Designing a nanobody against a TACO1/YebC-like protein

The target is a TACO1/YebC-like second and third domain-containing protein: MPADNIKRNIDKATGNLEGVTYEEIRYEGYGVGGAAVMIDTMTDNKVRTVAEIRHILSKNGGNLGTDGSVAFQFQHCGQFFFAPGTDENKLMEVALEAGAQDVIVHDDGSQEVLCAPNDFEAIQTAFAQAGLKAELAQITMRAENTIELSEEEAQKMQKLLDALEEQDDVQDVYHNAELDV

The starting nanobody, numbered sequentially along its chain, is: EVQLVESGGGLVQPGGSLRLSCAASGVTVDDNIMGWFRQAPGKGREFVATHRITSDGSRTNYADSVKGRFTISRDNAGNSVYLQMNSLRAEDTAVYYCLFAYKDPRYPNNYIKYWGQGTQVTVSS

Here is the predicted structure of the unmutated complex.
């Protein structure tokens, strides 16, 4: 359990009044190969958090950018992925009637449905009622332009992402690198 | 109807210079981003440089691979962006795309983005 969580619980148990507040802060920067990276945090100490994120990025082939530096490369959206073989005509009809913004058929036959975040729950319900089952359904920051990394770059990028995700203050990490597993 | 028109590309020798220009029309937004991305054959579109205008001033960002060699700037009206490219290398060969972007007022976590048709830069002896 992170030290901040322990202190918070003790303060509640003792009735202690504390001026500690948590902030949601989004950091923007670049990873290996110039990949865009966006990092959502929840922190009670933004000086500590920015220092840790800057350090992780710098040690692992990236750098911290400024507010607005990479956010434009992503879209906040609802996202649904469907396996190859899902009825394309049915999926298109249900998705568009429910208010989806886009339906994309990928080269491997899988399909992706995009929507406004506010429409996510209604569209998910419409899919369930039509018997259409997504393999993945989420609200996310979707990268519109991706970059391919070399095998060596992809390994370094994965180390960078792992280090960010291990940070206690980090909630979500988004990026536009294509990584092979 | 928003249009972005790039110009200034061409063939240049290694170590040479080019100046790219991009003019935006059909859009008026105070807080906006203009910039340049590039795409080499067989690769994705990669970030080069951005220039952001806000009520608090302006900020620039550069890809590490171009820092110290490329300079991004805007005209006084803010509708055109320029990329001065010095000390060009073979690896700078790509189609360069102009970007115009601003926050969607209906969905402030999103950006509305427009891309130019691209201008070819070729660095070859």
């Amino acid at each position: 359990m992170p030290a901040d969580n322990i202190k918070r619980n003790i303060d509640k148990a003792t009735g202690n009044l504390e001026g500690v507040t948590y902030e949601e802060i989004r950091y923007e920067g670049y990873g290996v190969g110039g990949a865009a990276v966006m990092i959502d945090t929840m922190t009670d100490n933004k000086v500590r958090t920015v220092a840790e994120i800057r350090h992780i990025l710098s040690k692992n082939g990236g750098n911290l950018g400024t507010d607005g530096s990479v956010a434009f490369q992503f879209q906040h959206c609802g996202q649904f992925f469907f396996a190859p073989g899902t009825d394309e005509n049915k999926l298109m009809e249900v998705a568009l009637e429910a208010g989806a913004q886009d339906v994309i058929v990928h080269d491997d036959g899988s399909q992706e449905v995009l929507c406004a975040p506010n429409d996510f729950e209604a569209i998910q319900t419409a899919f369930a009622q039509a018997g259409l089952k997504a393999e993945l359904a989420q609200i996310t920051m979707r990268a519109e332009n991706t970059i391919e990394l070399s095998e060596e770059e992809a390994q370094k990028m994965q180390k960078l992402l792992d280090a960010l995700e291990e940070q206690d203050d980090v909630q979500d990490v988004y990026h536009n690198a294509e990584l092979d597993v | 109807e928003v249009q972005l028109v790039e110009s200034g590309g061409g063939l240049v020798q290694p170590g040479g210079s080019l100046r790219l220009s991009c003019a935006a029309s059909g859009v008026t937004v105070d807080d906006n981003i203009m910039g340049w991305f590039r795409q080499a054959p067989g690769k994705g579109r990669e970030f080069v440089a951005t220039h952001r205008i806000t009520s608090d001033g302006s900020r620039t960002n550069y890809a590490d691979s171009v820092k110290g060699r490329f300079t991004i700037s805007r005209d006084n009206a803010g509708n055109s962006v320029y990329l001065q490219m010095n000390s060009l290398r073979a690896e700078d060969t790509a189609v360069y795309y102009c970007l115009f972007a601003y926050k969607d007022p209906r969905y402030p976590n999103n950006y509305i983005k427009y891309w130019g048709q691209g201008t070819q830069v070729t660095v070859s002896s």

All structures and binding outcomes here are computed, not measured.

How does the pair A101->Y and Y111->I change the strength of binding? Both positions lie in the binder's CDR3, where A101 has no steady target contact and Y111 rests against target A71 and F72. Binding is predicted to be far weaker, so the starting design stays. The variant cannot be placed reliably on the target, and either substitution, or both, could be responsible.

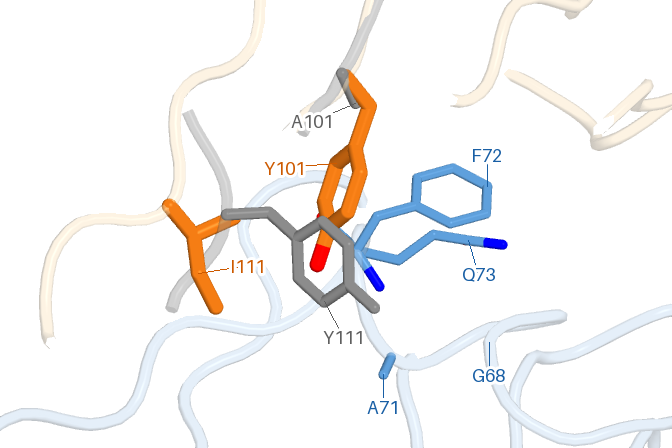
Y111->I and A101->Y laid onto the earlier pose near target G68, A71, F72 and Q73, with old side chains gray, new ones orange and target residues blue. Here and below, any dashes link polar atoms that lie close in one sampled model; the discussion ignores those that don't recur across predictions.

How does R52->L look for binding? In the binder's CDR2, R52 forms a salt bridge with target D67 and a hydrogen bond to its backbone. It looks promising: predicted binding improves, and this becomes the best design so far. L52 only grazes target D67 and G68, so the contacts do not explain the gain. Possibly the cost of desolvating and ordering the arginine outweighs what its polar bonds return.

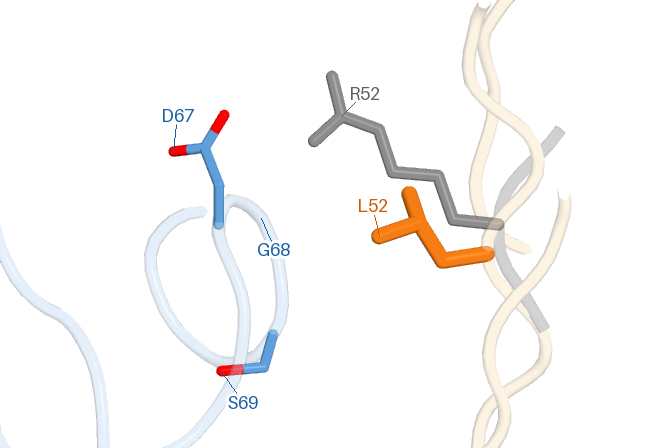
R52->L beside target D67, G68 and S69.

Is N109->Y cause for worry or for hope? Binder N109, in CDR3, lies against target H76. Binding is predicted to worsen, and the substitution is dropped. Y109 still leans on H76 but finds no new partner, which suggests that the larger ring adds bulk here without a compensating interaction.

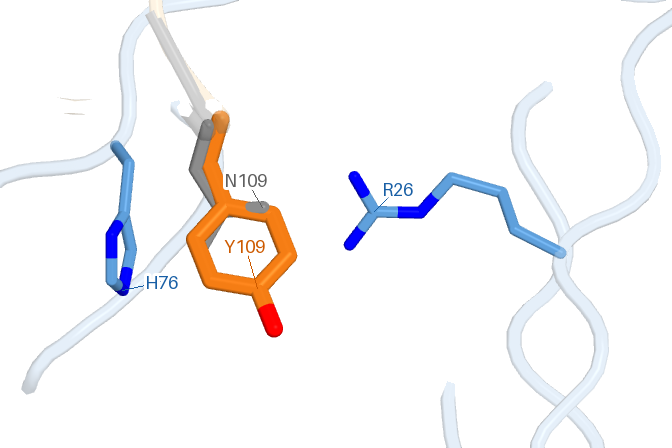
N109->Y with target R26 and H76.

How does N110->K alter the way the binder recognises the target? N110, in CDR3, touches target H76 and hydrogen-bonds to its backbone. Modelled recognition worsens greatly, so N110 stays. No dependable bound arrangement emerges. A short amide is well suited to pairing with a nearby backbone, and the longer, charged lysine probably cannot reproduce that geometry.

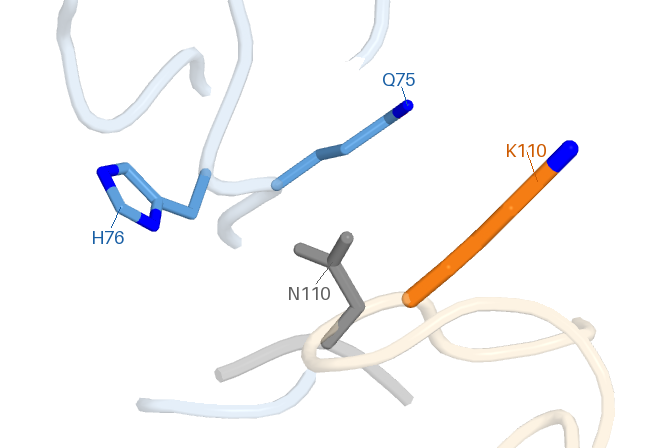
N110->K next to target Q75 and H76.

What happens when the binder carries both L52->I and Y111->V? L52 brushes target D67 and G68, while Y111 sits against target A71 and F72. Predicted binding deteriorates sharply, and neither substitution is kept. There is no trustworthy complex to inspect. Loss of the tyrosine, shared with the first step, is a plausible cause, but this pair does not separate it from the change at position 52.

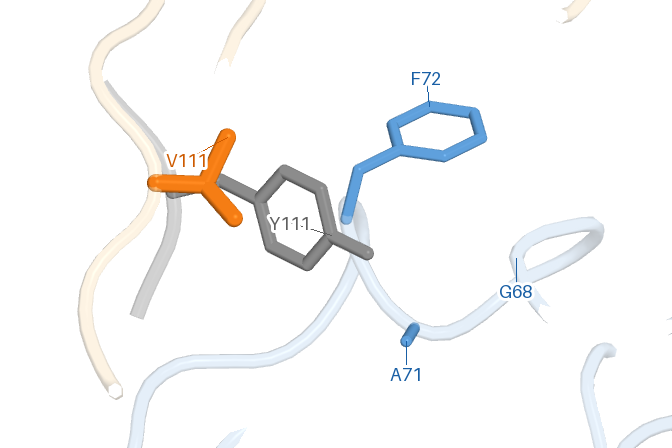
Y111->V laid onto the earlier pose, with target G68, A71 and F72.

Is A101->F expected to enhance or reduce affinity? In the best design so far, binder A101 just reaches target F72. It is expected to reduce affinity greatly, and alanine is retained. The variant has no convincing placement on the target. Several binder side chains already surround F72, so a large ring at position 101 probably crowds the space it occupies.

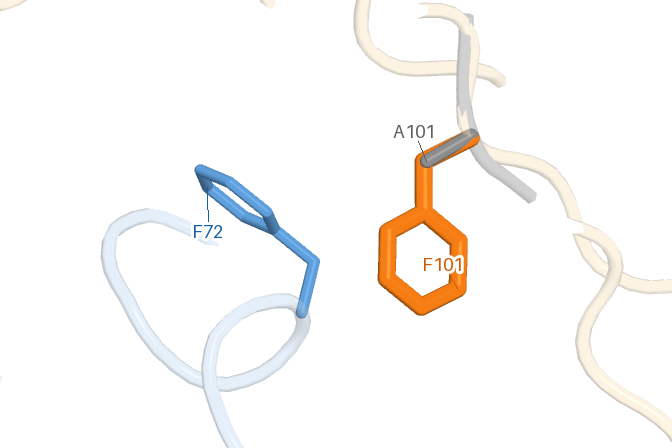
A101->F laid onto the earlier pose beside target F72.

Does T50->V make the nanobody a weaker or a stronger binder? T50, in CDR2, contacts target F72. The prediction is a weaker one, so threonine stays. V50 still meets F72, and binder R59 gains a hydrogen bond to the backbone of target D67, leaving the loss unexplained by the contacts. Valine has nearly the shape of threonine, so the missing hydroxyl may matter, perhaps for the binder's own local structure.

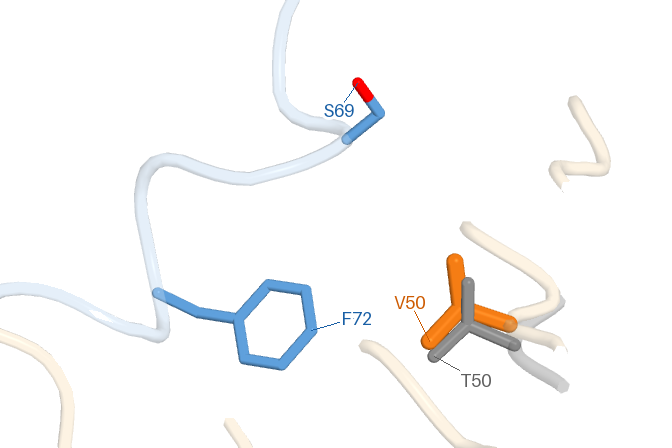
T50->V with target S69 and F72.

How does binding look with Y111->D? This time the binder tyrosine that lies against target A71 and F72 is changed alone. It looks very poor: computed binding falls steeply, and Y111 is kept. The variant finds no well-defined position on the target. Aspartate removes a broad aromatic surface and puts a charge beside nonpolar side chains, both likely to be costly.

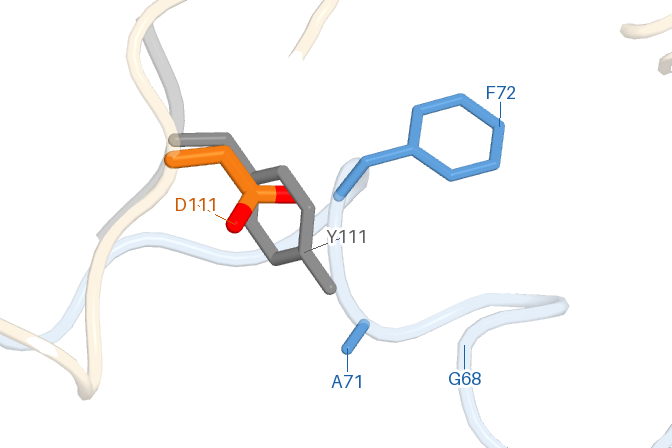
Y111->D near target G68, A71 and F72.

Should L99->F be welcomed or viewed with concern? Binder L99, in CDR3, is another side chain in contact with target F72. Binding is predicted to become far worse, so leucine stays. F99 still touches F72, and the contacts alone do not account for the drop. A larger, stiffer ring may keep F72 from seating properly, even though the chemistry remains hydrophobic.

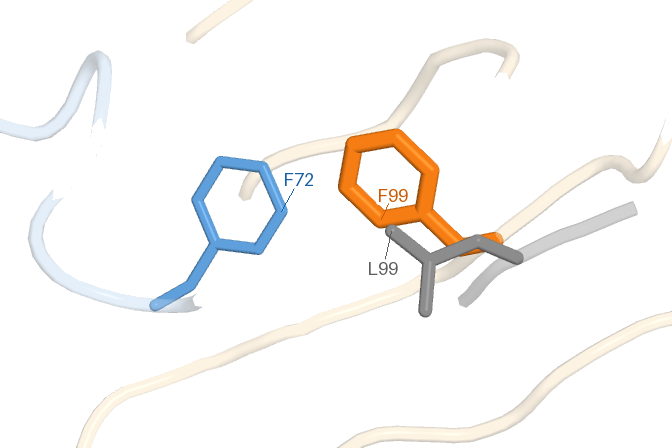
L99->F beside target F72.

How do L99->N and Y111->M together alter recognition? Both original binder residues touch target F72, and Y111 also meets target A71. Modelled recognition is much worse, and the pair is discarded. No reliable complex is obtained. Making one neighbour of F72 polar and taking the ring from another probably degrades its pocket, though the share of each substitution is unknown.

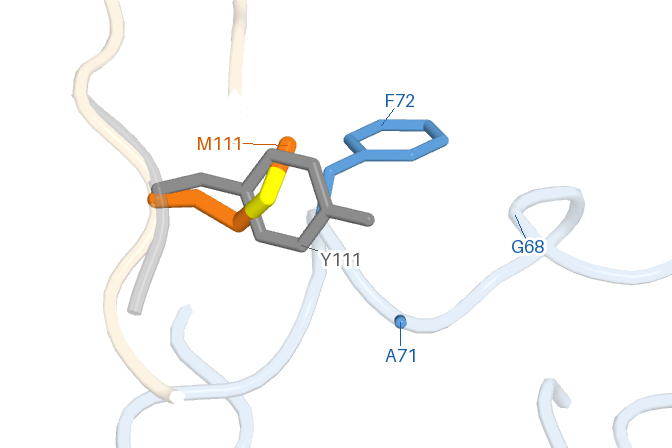
Y111->M laid onto the earlier pose, with target G68, A71 and F72.

What happens to binding when CDR3 carries Y107->D together with N109->Y? Binder Y107 has no lasting contact with the target, and N109 lies against target H76. Predicted binding improves, and both substitutions join L52 in the best design so far. D107 hydrogen-bonds to H76, while Y109 now touches target R26 as well as H76. Since N109->Y alone is unfavorable in the same background, D107 makes the difference, perhaps by anchoring the loop. Its effect with asparagine still at 109 is untested.

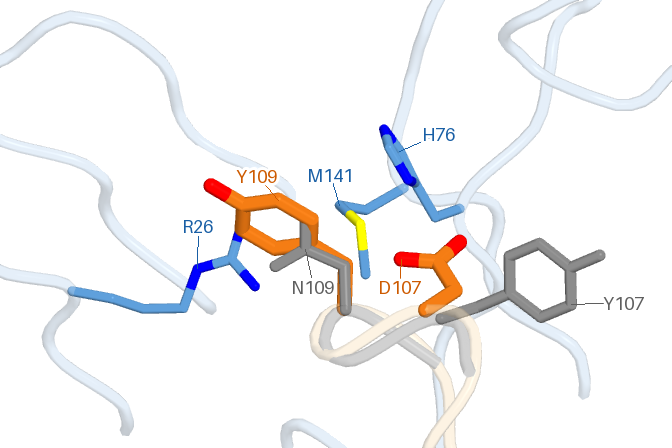
N109->Y and Y107->D with target R26, H76 and M141.

Is K113->Y expected to raise or lower affinity? Binder K113, in CDR3, hydrogen-bonds to the backbone of target F72 and forms a salt bridge with target E144. Affinity is expected to be far lower, so lysine stays. The variant cannot be positioned with any certainty. Tyrosine has no positive charge to offer E144 and is probably poorly shaped to keep the backbone bond.

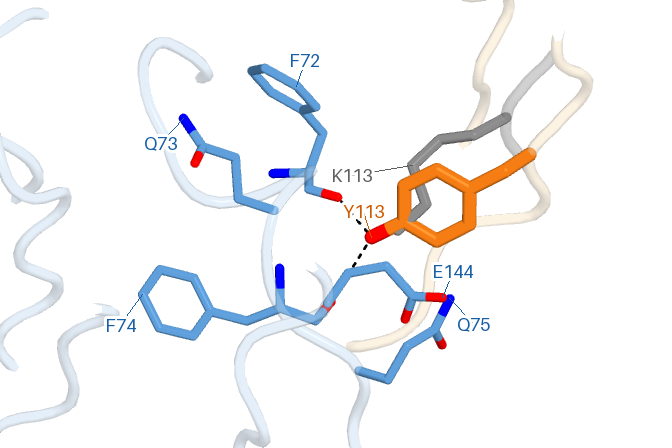
K113->Y among target F72, Q73, F74, Q75 and E144.

Does I33->N strengthen or weaken the binder's hold? I33, in CDR1, presses against target F72. The predicted hold is much weaker, and isoleucine is retained. No credible bound structure results. The likely reason is that a polar amide makes a poor replacement for a hydrocarbon surface next to a phenyl ring.

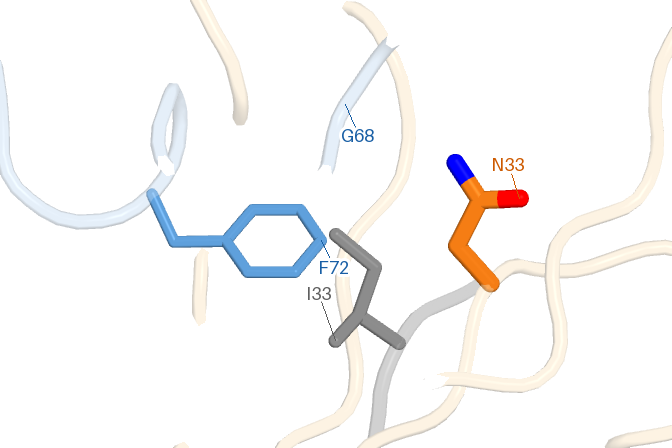
I33->N with target G68 and F72.

What is the outlook for binding with L52->F? Binder L52 makes only glancing contact with target D67 and G68. It is unremarkable, with predicted binding about the same, and L52 stays. F52 settles against target G68 and S69, yet the closer contact brings no clear benefit. This position seems to have room for either hydrophobic side chain.

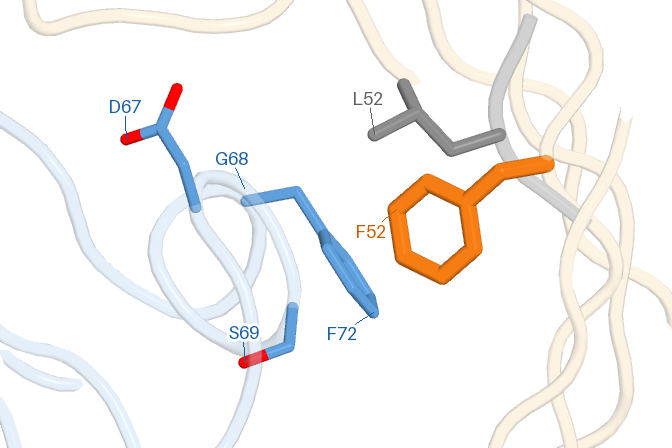
L52->F near target D67, G68, S69 and F72.

Is the pair L52->R and Y111->G grounds for optimism or for unease? Binder L52 skims target D67 and G68, and Y111 contacts target A71 and F72. Binding is predicted to worsen severely, so neither substitution is carried forward. The bound arrangement is too uncertain to read. Earlier steps suggest that both could contribute: arginine fares worse than leucine at 52, and glycine removes the whole side chain at 111.

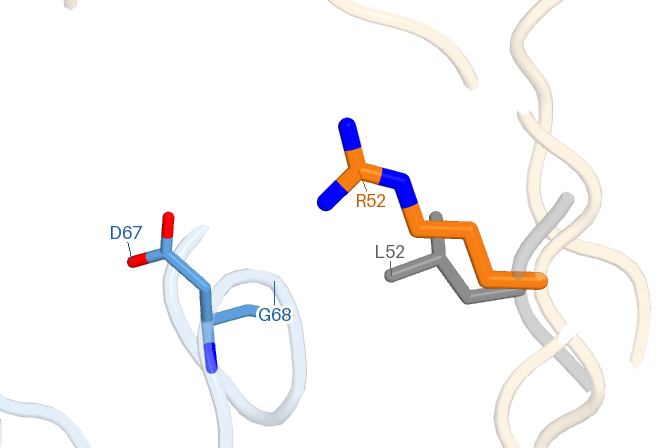
L52->R laid onto the earlier pose beside target D67 and G68.

How does Y109->Q alter recognition of the target? Binder Y109 rests against target R26 and H76. Modelled recognition improves, making this the best design so far. Q109 keeps contact with H76 and adds hydrogen bonds to both R26 and H76. Its flexible amide probably suits these polar partners better than a ring does, while reaching farther than the original asparagine.

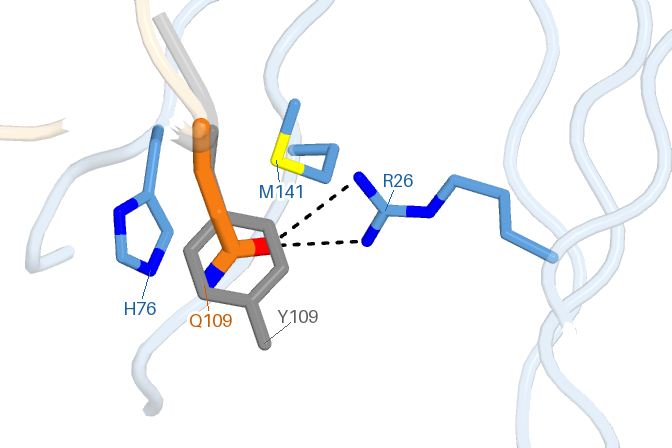
Y109->Q with target R26, H76 and M141.

The best design overall carries R52->L, Y107->D and N109->Q. It is predicted to bind far better than the starting nanobody, with moderate confidence in the modelled interface. Its sequence is: EVQLVESGGGLVQPGGSLRLSCAASGVTVDDNIMGWFRQAPGKGREFVATHLITSDGSRTNYADSVKGRFTISRDNAGNSVYLQMNSLRAEDTAVYYCLFAYKDPRDPQNYIKYWGQGTQVTVSS

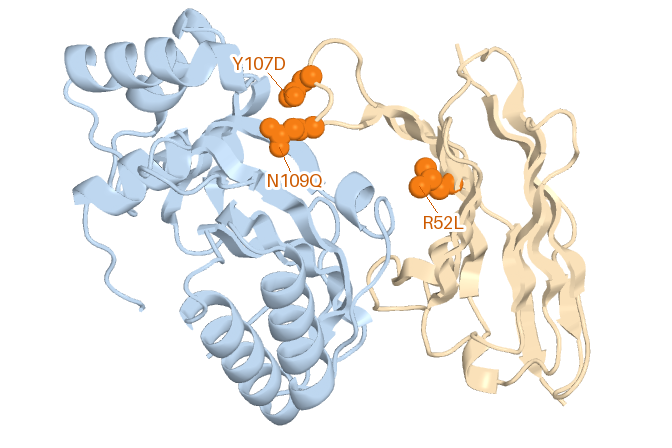
The final complex, with the target pale blue, the binder pale orange and side chains that differ from the start as orange spheres.

The predictions favor a binder that fits closely around target F72, using aliphatic I33 and L99, threonine at 50, aromatic Y111 and a small residue at 101. Extra bulk at 99 or 101, a polar amide at 33 and valine at 50 are best avoided. Every variant lacking Y111 fares far worse, although only the aspartate is tested alone. Binder F37, F47, R59 and N61 also contact the target, but their preferences are unexplored.

Around that pocket, the predictions favor well-placed polar groups. Binder K113 links the backbone of target F72 to E144, and binder N110 holds the backbone of target H76; tyrosine at 113 and lysine at 110 are strongly disfavored. Aspartate at 107 and glutamine at 109 supply hydrogen bonds to H76, with the glutamine also reaching target R26. At binder position 52, a hydrophobic side chain is preferred to arginine, even at the price of a salt bridge.